Biochemist: The target is an Asp23/Gls24 family envelope stress response protein from Gemella.

Its sequence: MENKKLGTVEINPHALTVIANIATTEVEGVSKLLGKKIYSKGVDLEFSGEELIIDVYCNLKSGFSVTKVARKIQENVKNSIFNMTEINTKSVNVNILGIDF

The starting minibinder: SAELNAAYDEDGPGPALAFLGEKVDPGEFLDVLFDLMAIAAGEPPKRAIRLMRRFRGAARAVDESKLSPENRKKKEDFLAEVEAKIKANEEALQ

Structure prediction before any mutation:
């Protein structure tokens, strides 16, 4: 019984990365996602047991409240993941690396 | 927008998947659907069925006439597998 659920944990979470990317970039005030590597889309996922933790890395546009945009990103990513998978995201960590003027 | 898709449609993609399907190319979207199906397979049967019906609806909405042969095979493979998984989960509820 429990082995079946452990087997599904080994599957590539690419879908969640794509969903989080789109959900972040559609928030007003987000300029772009920044990857740490060429093939990264600026989203990292961690499964700590059954807990999903998402890190996003982005620049914001000038003229927006950093705190308000970050909260909207967290809300939109969490809601998008839940709407498509019914998985609750434990946390969404928004890493703002700069402001684009 | 989301109001038109708030209607009772258990076999449609729903607004979130429909939006995603507009943003990514069909090959990548089908790859996303395979990954979502694998995630849903780890859920209790009733939830798995609900999610997989949405994924099936999303795959059916992909226009076959515009797919490469490779992507057409991906769509066919996805639909065969999601149907089998839906049936397996429905039997688990009996």
């Amino acid at each position: 019984m429990e082995n079946k659920k452990l087997g599904t944990v080994e599957i590539n979470p690419h879908a969640l990365t794509v969903i989080a990317n789109i959900a972040t970039t559609e928030v007003e005030g987000v300029s772009k996602l920044l990857g740490k590597k060429i093939y990264s889309k600026g989203v990292d996922l961690e499964f700590s047991g059954e807990e999903l933790i998402i890190d996003v890395y982005c620049n914001l546009k000038s003229g927006f409240s950093v705190t308000k945009v970050a909260r909207k990103i967290q809300e939109n990513v969490k809601n998008s993941i839940f709407n498509m998978t019914e998985i609750n995201t434990k946390s969404v960590n928004v890493n703002i690396l700069g402001i684009d003027f | 927008s989301a109001e038109l898709n708030a209607a009772y449609d258990e076999d449609g993609p729903g607004p979130a998947l429909a939006f995603l399907g507009e943003k990514v190319d069909p090959g990548e979207f089908l790859d996303v659907l395979f990954d979502l199906m694998a995630i849903a397979a780890g859920e209790p049967p009733k939830r798995a069925i609900r999610l997989m019906r949405r994924f099936r609806g999303a795959a059916r909405a992909v226009d076959e006439s515009k797919l490469s042969p490779e992507n057409r095979k991906k769509k066919e493979d996805f639909l065969a597998e999601v149907e089998a998984k839906i049936k397996a989960n429905e039997e688990a509820l009996q």

All structures and binding outcomes here are computed predictions, with no assay behind them.

The first round is L36->G, at a binder leucine resting against target A15. Does it enhance predicted binding?

Structural biologist: No, it greatly reduces predicted binding, and the binder cannot be placed reliably. Glycine probably leaves a hydrophobic gap and may also loosen the binder's third helix.

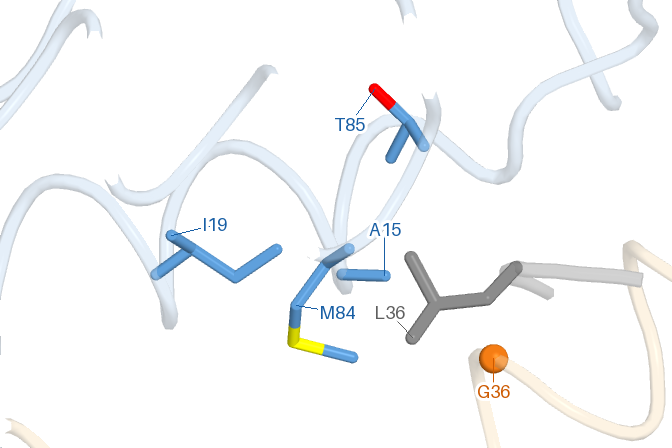
L36->G near target A15, I19 and M84, with the old side chain gray, the new residue orange and target residues blue. Here and below, any dashes link polar atoms that lie close in one sampled model; some don't hold up in repeat predictions, and the text doesn't count them.

Biochemist: Binder K23, in helix 2, lies against target I22. How would you classify K23->I?

Structural biologist: Affinity-reducing, by prediction. The new arrangement is too uncertain to read contacts from, but a short, branched side chain may lack the reach or charge that suits this spot.

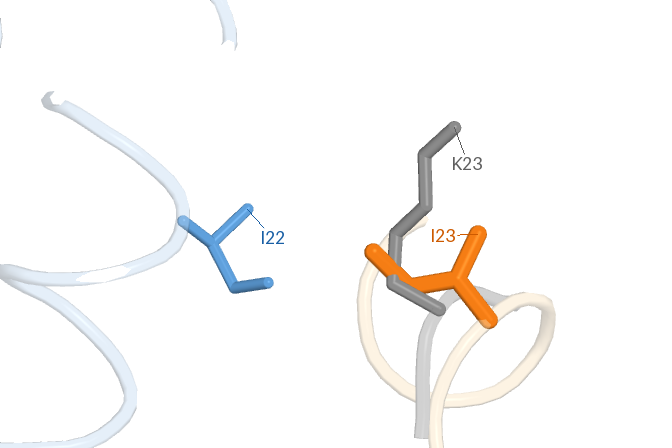
K23->I, overlaid on the earlier pose, beside target I22.

Biochemist: Binder I39 touches target L16, while binder L51 meets target T85 and E86. Imagine I39->F/L51->T. How would affinity compare?

Structural biologist: Predicted affinity is far lower, with no dependable binding geometry. Phenylalanine could crowd the interface, or threonine could cover too little of it; their effects cannot be separated.

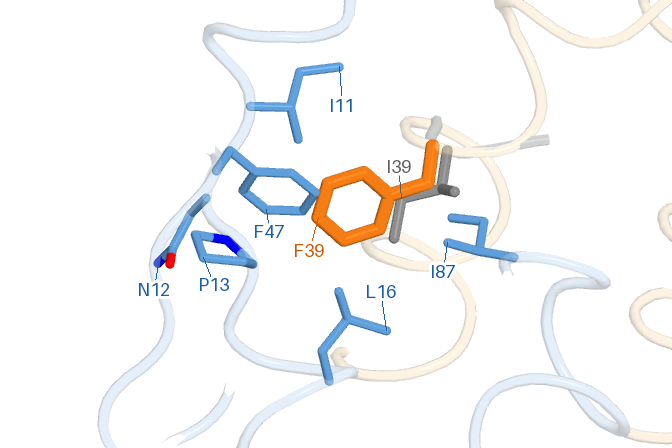
I39->F, overlaid on the earlier pose, among target I11, L16, F47 and I87.

Biochemist: Binder G42, in helix 3, has no consistent partner on the target. Does G42->Q enhance binding?

Structural biologist: Yes, it enhances predicted binding, and this becomes the working design. Glutamine leans on target V9 and hydrogen-bonds to the backbone of target E10, likely anchoring the helix to a strand that glycine cannot reach.

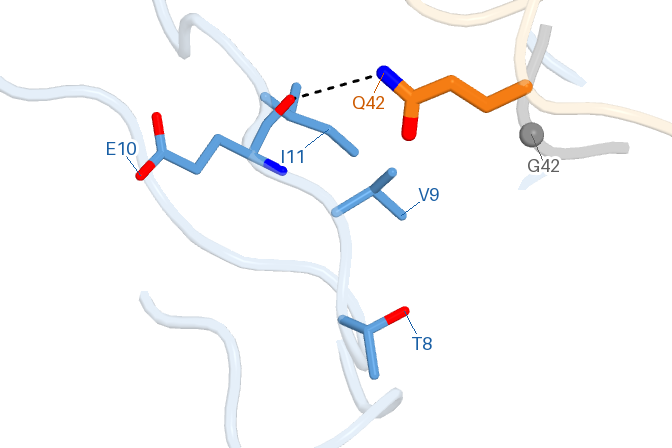
G42->Q beside target T8, V9, E10 and I11.

Biochemist: Binder I39 now touches target I11 and L16, and binder R50 forms a salt bridge with target E86. How does I39->L/R50->N classify?

Structural biologist: Strongly affinity-reducing in the prediction. Leucine keeps target I11 but loses L16, and asparagine has no lasting target contact. Either substitution could be responsible, perhaps through altered packing or asparagine's poor fit in helices.

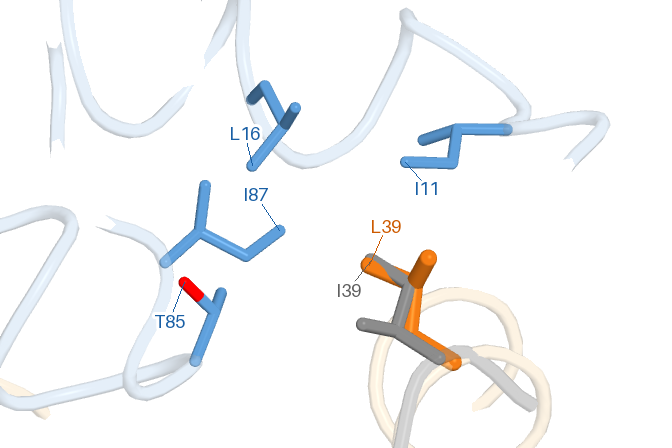
I39->L among target I11, L16, T85 and I87.

Biochemist: Binder F19 lies against target I22 and E26, and binder Q42 holds target V9 and E10. How would affinity compare with F19->R/Q42->M?

Structural biologist: It is predicted to be higher, so both carry forward. Binder R19 and K23 now form salt bridges with target E26, while methionine keeps target V9 without the backbone bond. Binder A16 loses target M84, and binder R54 loses its bridge to target E86. The new charge pairing plausibly outweighs these losses, though this round isolates neither substitution.

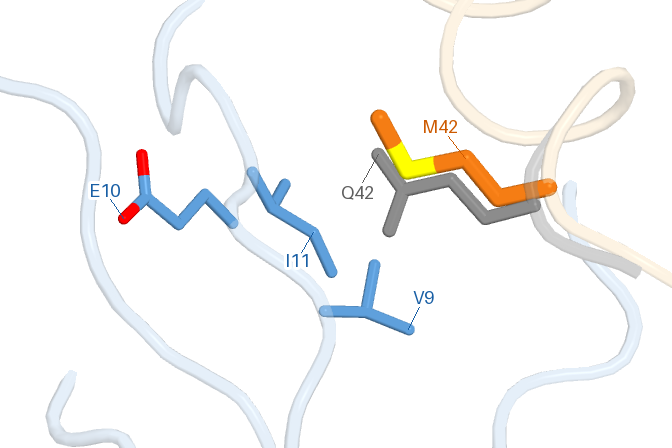
Q42->M beside target V9, E10 and I11.

Biochemist: Binder V32 sits against target A15 and V18; binder A84, in helix 5, has no regular target contact. Does V32->A/A84->K enhance binding?

Structural biologist: No, predicted binding drops sharply, and no trustworthy complex emerges. I suspect the valine's loss because it sits at the interface, but the pair alone cannot establish that.

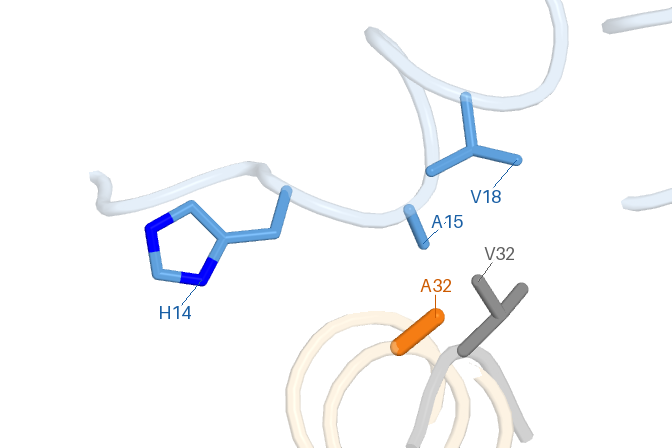
V32->A near target H14, A15 and V18.

Biochemist: Binder L20 contacts target I22 and M84, and binder L36 contacts target A15 and M84. Where would you class L20->F/L36->G?

Structural biologist: As strongly affinity-reducing, by prediction, with the binder's placement unresolved. The glycine is already damaging alone in the first round, so this says little about phenylalanine.

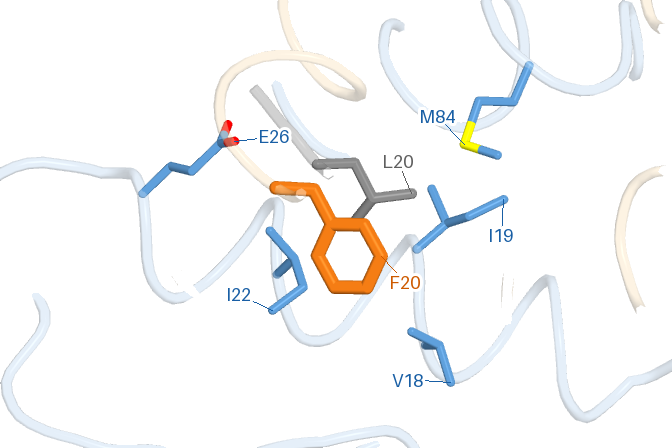
L20->F among target V18, I19, I22 and M84.

Biochemist: Suppose the only difference from the working design is V32->A, trimming the side chain that meets target A15 and V18. How does affinity compare?

Structural biologist: Computed affinity is far lower, again without a reliable arrangement. The earlier lysine is therefore unnecessary for the drop. Valine's two extra methyl groups probably fill space against the target helix that alanine leaves empty.

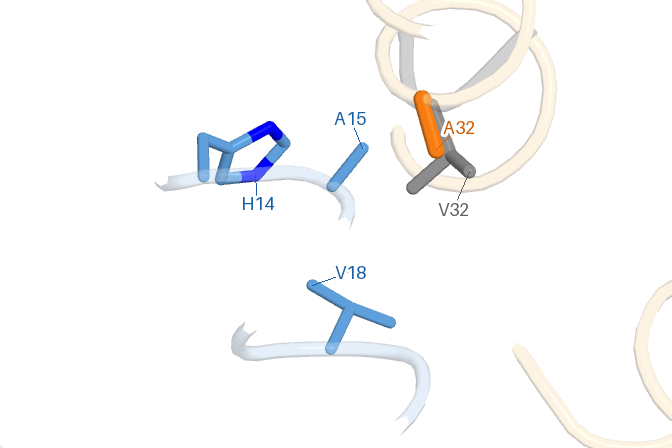
V32->A, overlaid on the earlier pose, near target H14, A15 and V18.

Biochemist: Binder A16 touches target N83, whose backbone accepts a hydrogen bond from binder R54. Does A16->T/R54->Q enhance binding?

Structural biologist: No, modelled binding is much weaker. Threonine meets target I22 and M84 instead, and glutamine finds no stable partner. Binder R19 gains packing against target E26, but binder D35 loses a hydrogen bond to target H14, and binder L51 leaves target E86. These scattered changes suggest a shift in seating that either substitution could cause.

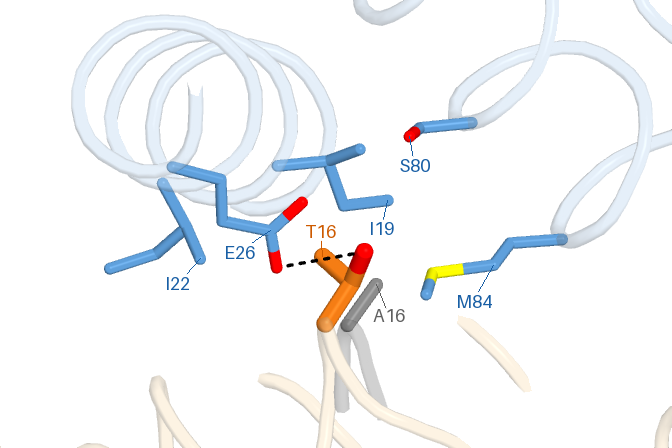
A16->T, with the old binder overlaid on the new pose, near target I19, I22 and M84.

Biochemist: Binder E43, in a loop, sits near the likewise negative target E86, which pairs with binder R50. How would you classify E43->L/R50->K?

Structural biologist: Affinity-enhancing in the prediction, and both join the working design. Leucine rests against target E86, while lysine gives up the salt bridge. Binder L20, D35 and I39 gain contacts with target I19, N12 and T85, respectively. Relief of charge repulsion is a plausible reason, although neither substitution appears alone.

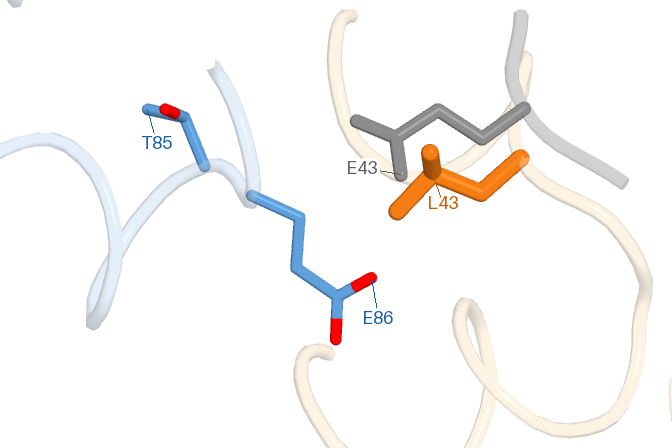
E43->L beside target T85 and E86.

Biochemist: Binder E28 only grazes target H14 and V18. With E28->L alone, how would affinity compare?

Structural biologist: Predicted affinity is roughly unchanged, so glutamate stays. Leucine reaches target V18 and Y39, but binder L20 loses target I19. The gain and loss may cancel.

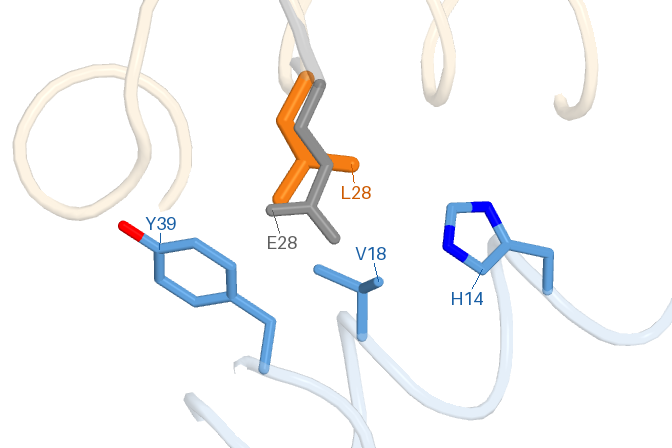
E28->L near target H14, V18 and Y39.

Biochemist: Binder V24, in the loop between helices 2 and 3, touches target I22. Does V24->K enhance binding?

Structural biologist: No, it greatly reduces predicted binding. Lysine merely brushes target V18 and I22, and binder L20 again loses target I19. A charged, flexible side chain probably suits this hydrophobic patch poorly.

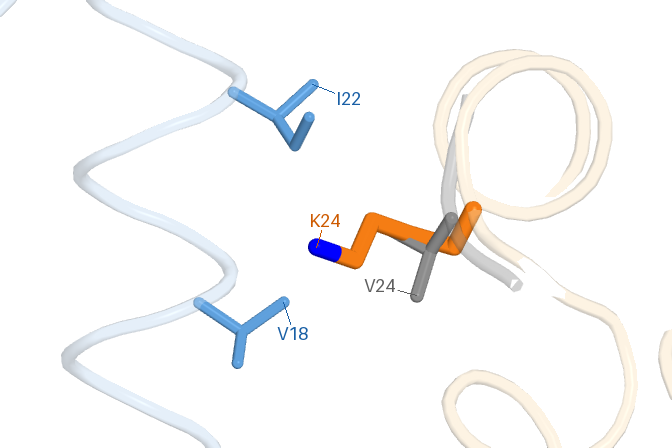
V24->K beside target V18 and I22.

Biochemist: Binder M42 rests on target V9. How does the reversal M42->Q classify?

Structural biologist: Affinity-enhancing, as computed, and it is kept. Glutamine retains target V9 and restores the backbone hydrogen bond to target E10, its likely advantage. Binder V24 and E28 gain packing against target V18 and H14, respectively, while binder D35 loses its bond to target H14 and binder L36 leaves target A15. This also suggests that F19->R drives the sixth round's gain.

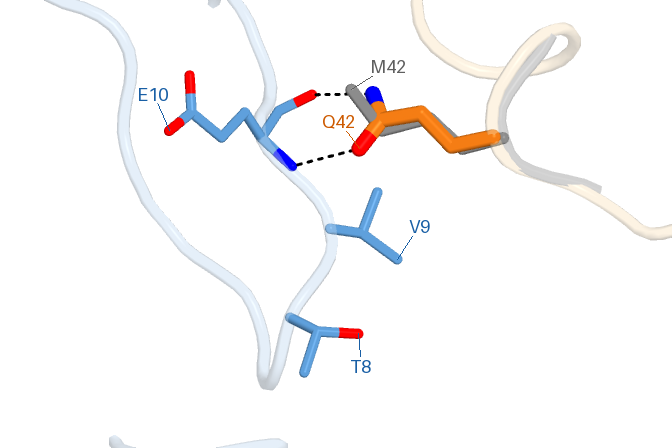
M42->Q beside target T8, V9 and E10.

Biochemist: Binder I39 now contacts target I11 and T85. Imagine I39->A. How would affinity compare?

Structural biologist: It is predicted to be comparable, and isoleucine stays. Alanine keeps only target I11, while binder Q42, L43 and F55 add packing against target E10, V9 and M84, respectively. Binder K23 loses packing against target E26, and binder D35 its hydrogen bond to target N12. Neighbours seem able to compensate for the smaller side chain.

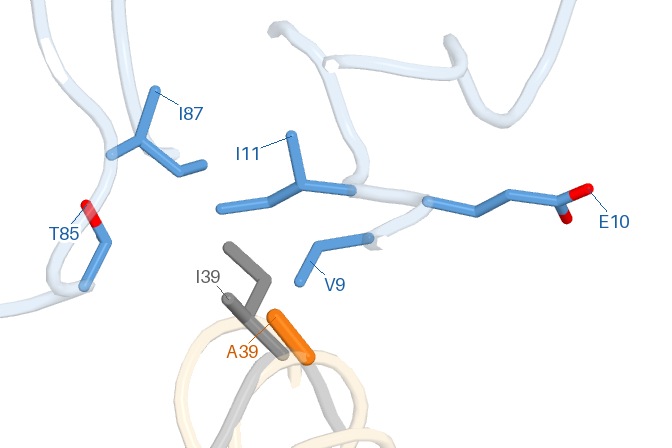
I39->A among target V9, I11, T85 and I87.

Biochemist: Binder R47 lies against target E86 in a salt bridge, and binder L51 covers target M84, T85 and E86. Does R47->D/L51->K enhance binding?

Structural biologist: No, predicted binding is essentially unaltered, and neither is kept. Aspartate has no persistent contact, but lysine takes over the bridge to target E86. It also hydrogen-bonds to the backbone of target N83 as binder R54 lets go. The same target groups apparently just change partners.

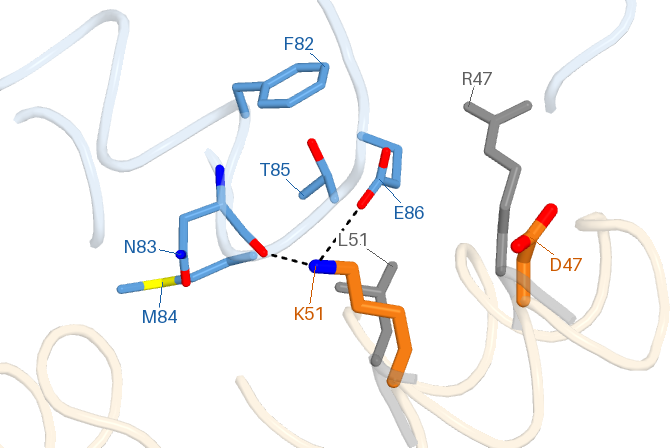
R47->D/L51->K near target N83, M84, T85 and E86.

Biochemist: Which design comes out best overall?

Structural biologist: The one from round fourteen, carrying F19->R/G42->Q/E43->L/R50->K. Its predicted binding is far better than the start's, and its interface is modelled with confidence.

Its sequence: SAELNAAYDEDGPGPALARLGEKVDPGEFLDVLFDLMAIAAQLPPKRAIKLMRRFRGAARAVDESKLSPENRKKKEDFLAEVEAKIKANEEALQ

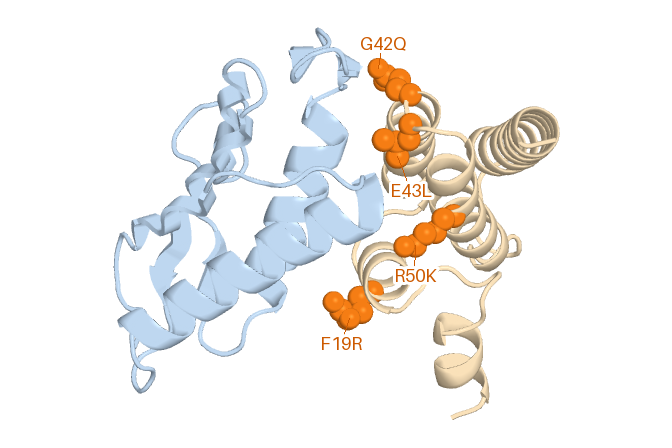
The final complex, with the target pale blue, the binder pale orange and side chains that differ from the start as orange spheres.

Biochemist: What does this target want from a binder?

Structural biologist: The predictions favor a hydrophobic centre, with binder L17, L20, V24, V32 and L36 covering target A15, V18, I19, I22 and M84. Around it, they favor long positive side chains at binder 19 and 23 facing target E26, and glutamine at binder 42 to bond with the backbone of target E10.

Near target E86, they appear to favor an uncharged residue at binder 43 and a positive partner, which can come from binder 47 or 51. The backbone of target N83 takes a hydrogen bond from binder R54 or K51. Binder 28 tolerates leucine, and binder 39 tolerates alanine.

They argue against alanine at binder 32, glycine at 36, lysine at 24 and isoleucine at 23. The pairs I39->F/L51->T, I39->L/R50->N and A16->T/R54->Q are also disfavored, though the blame within each remains unresolved.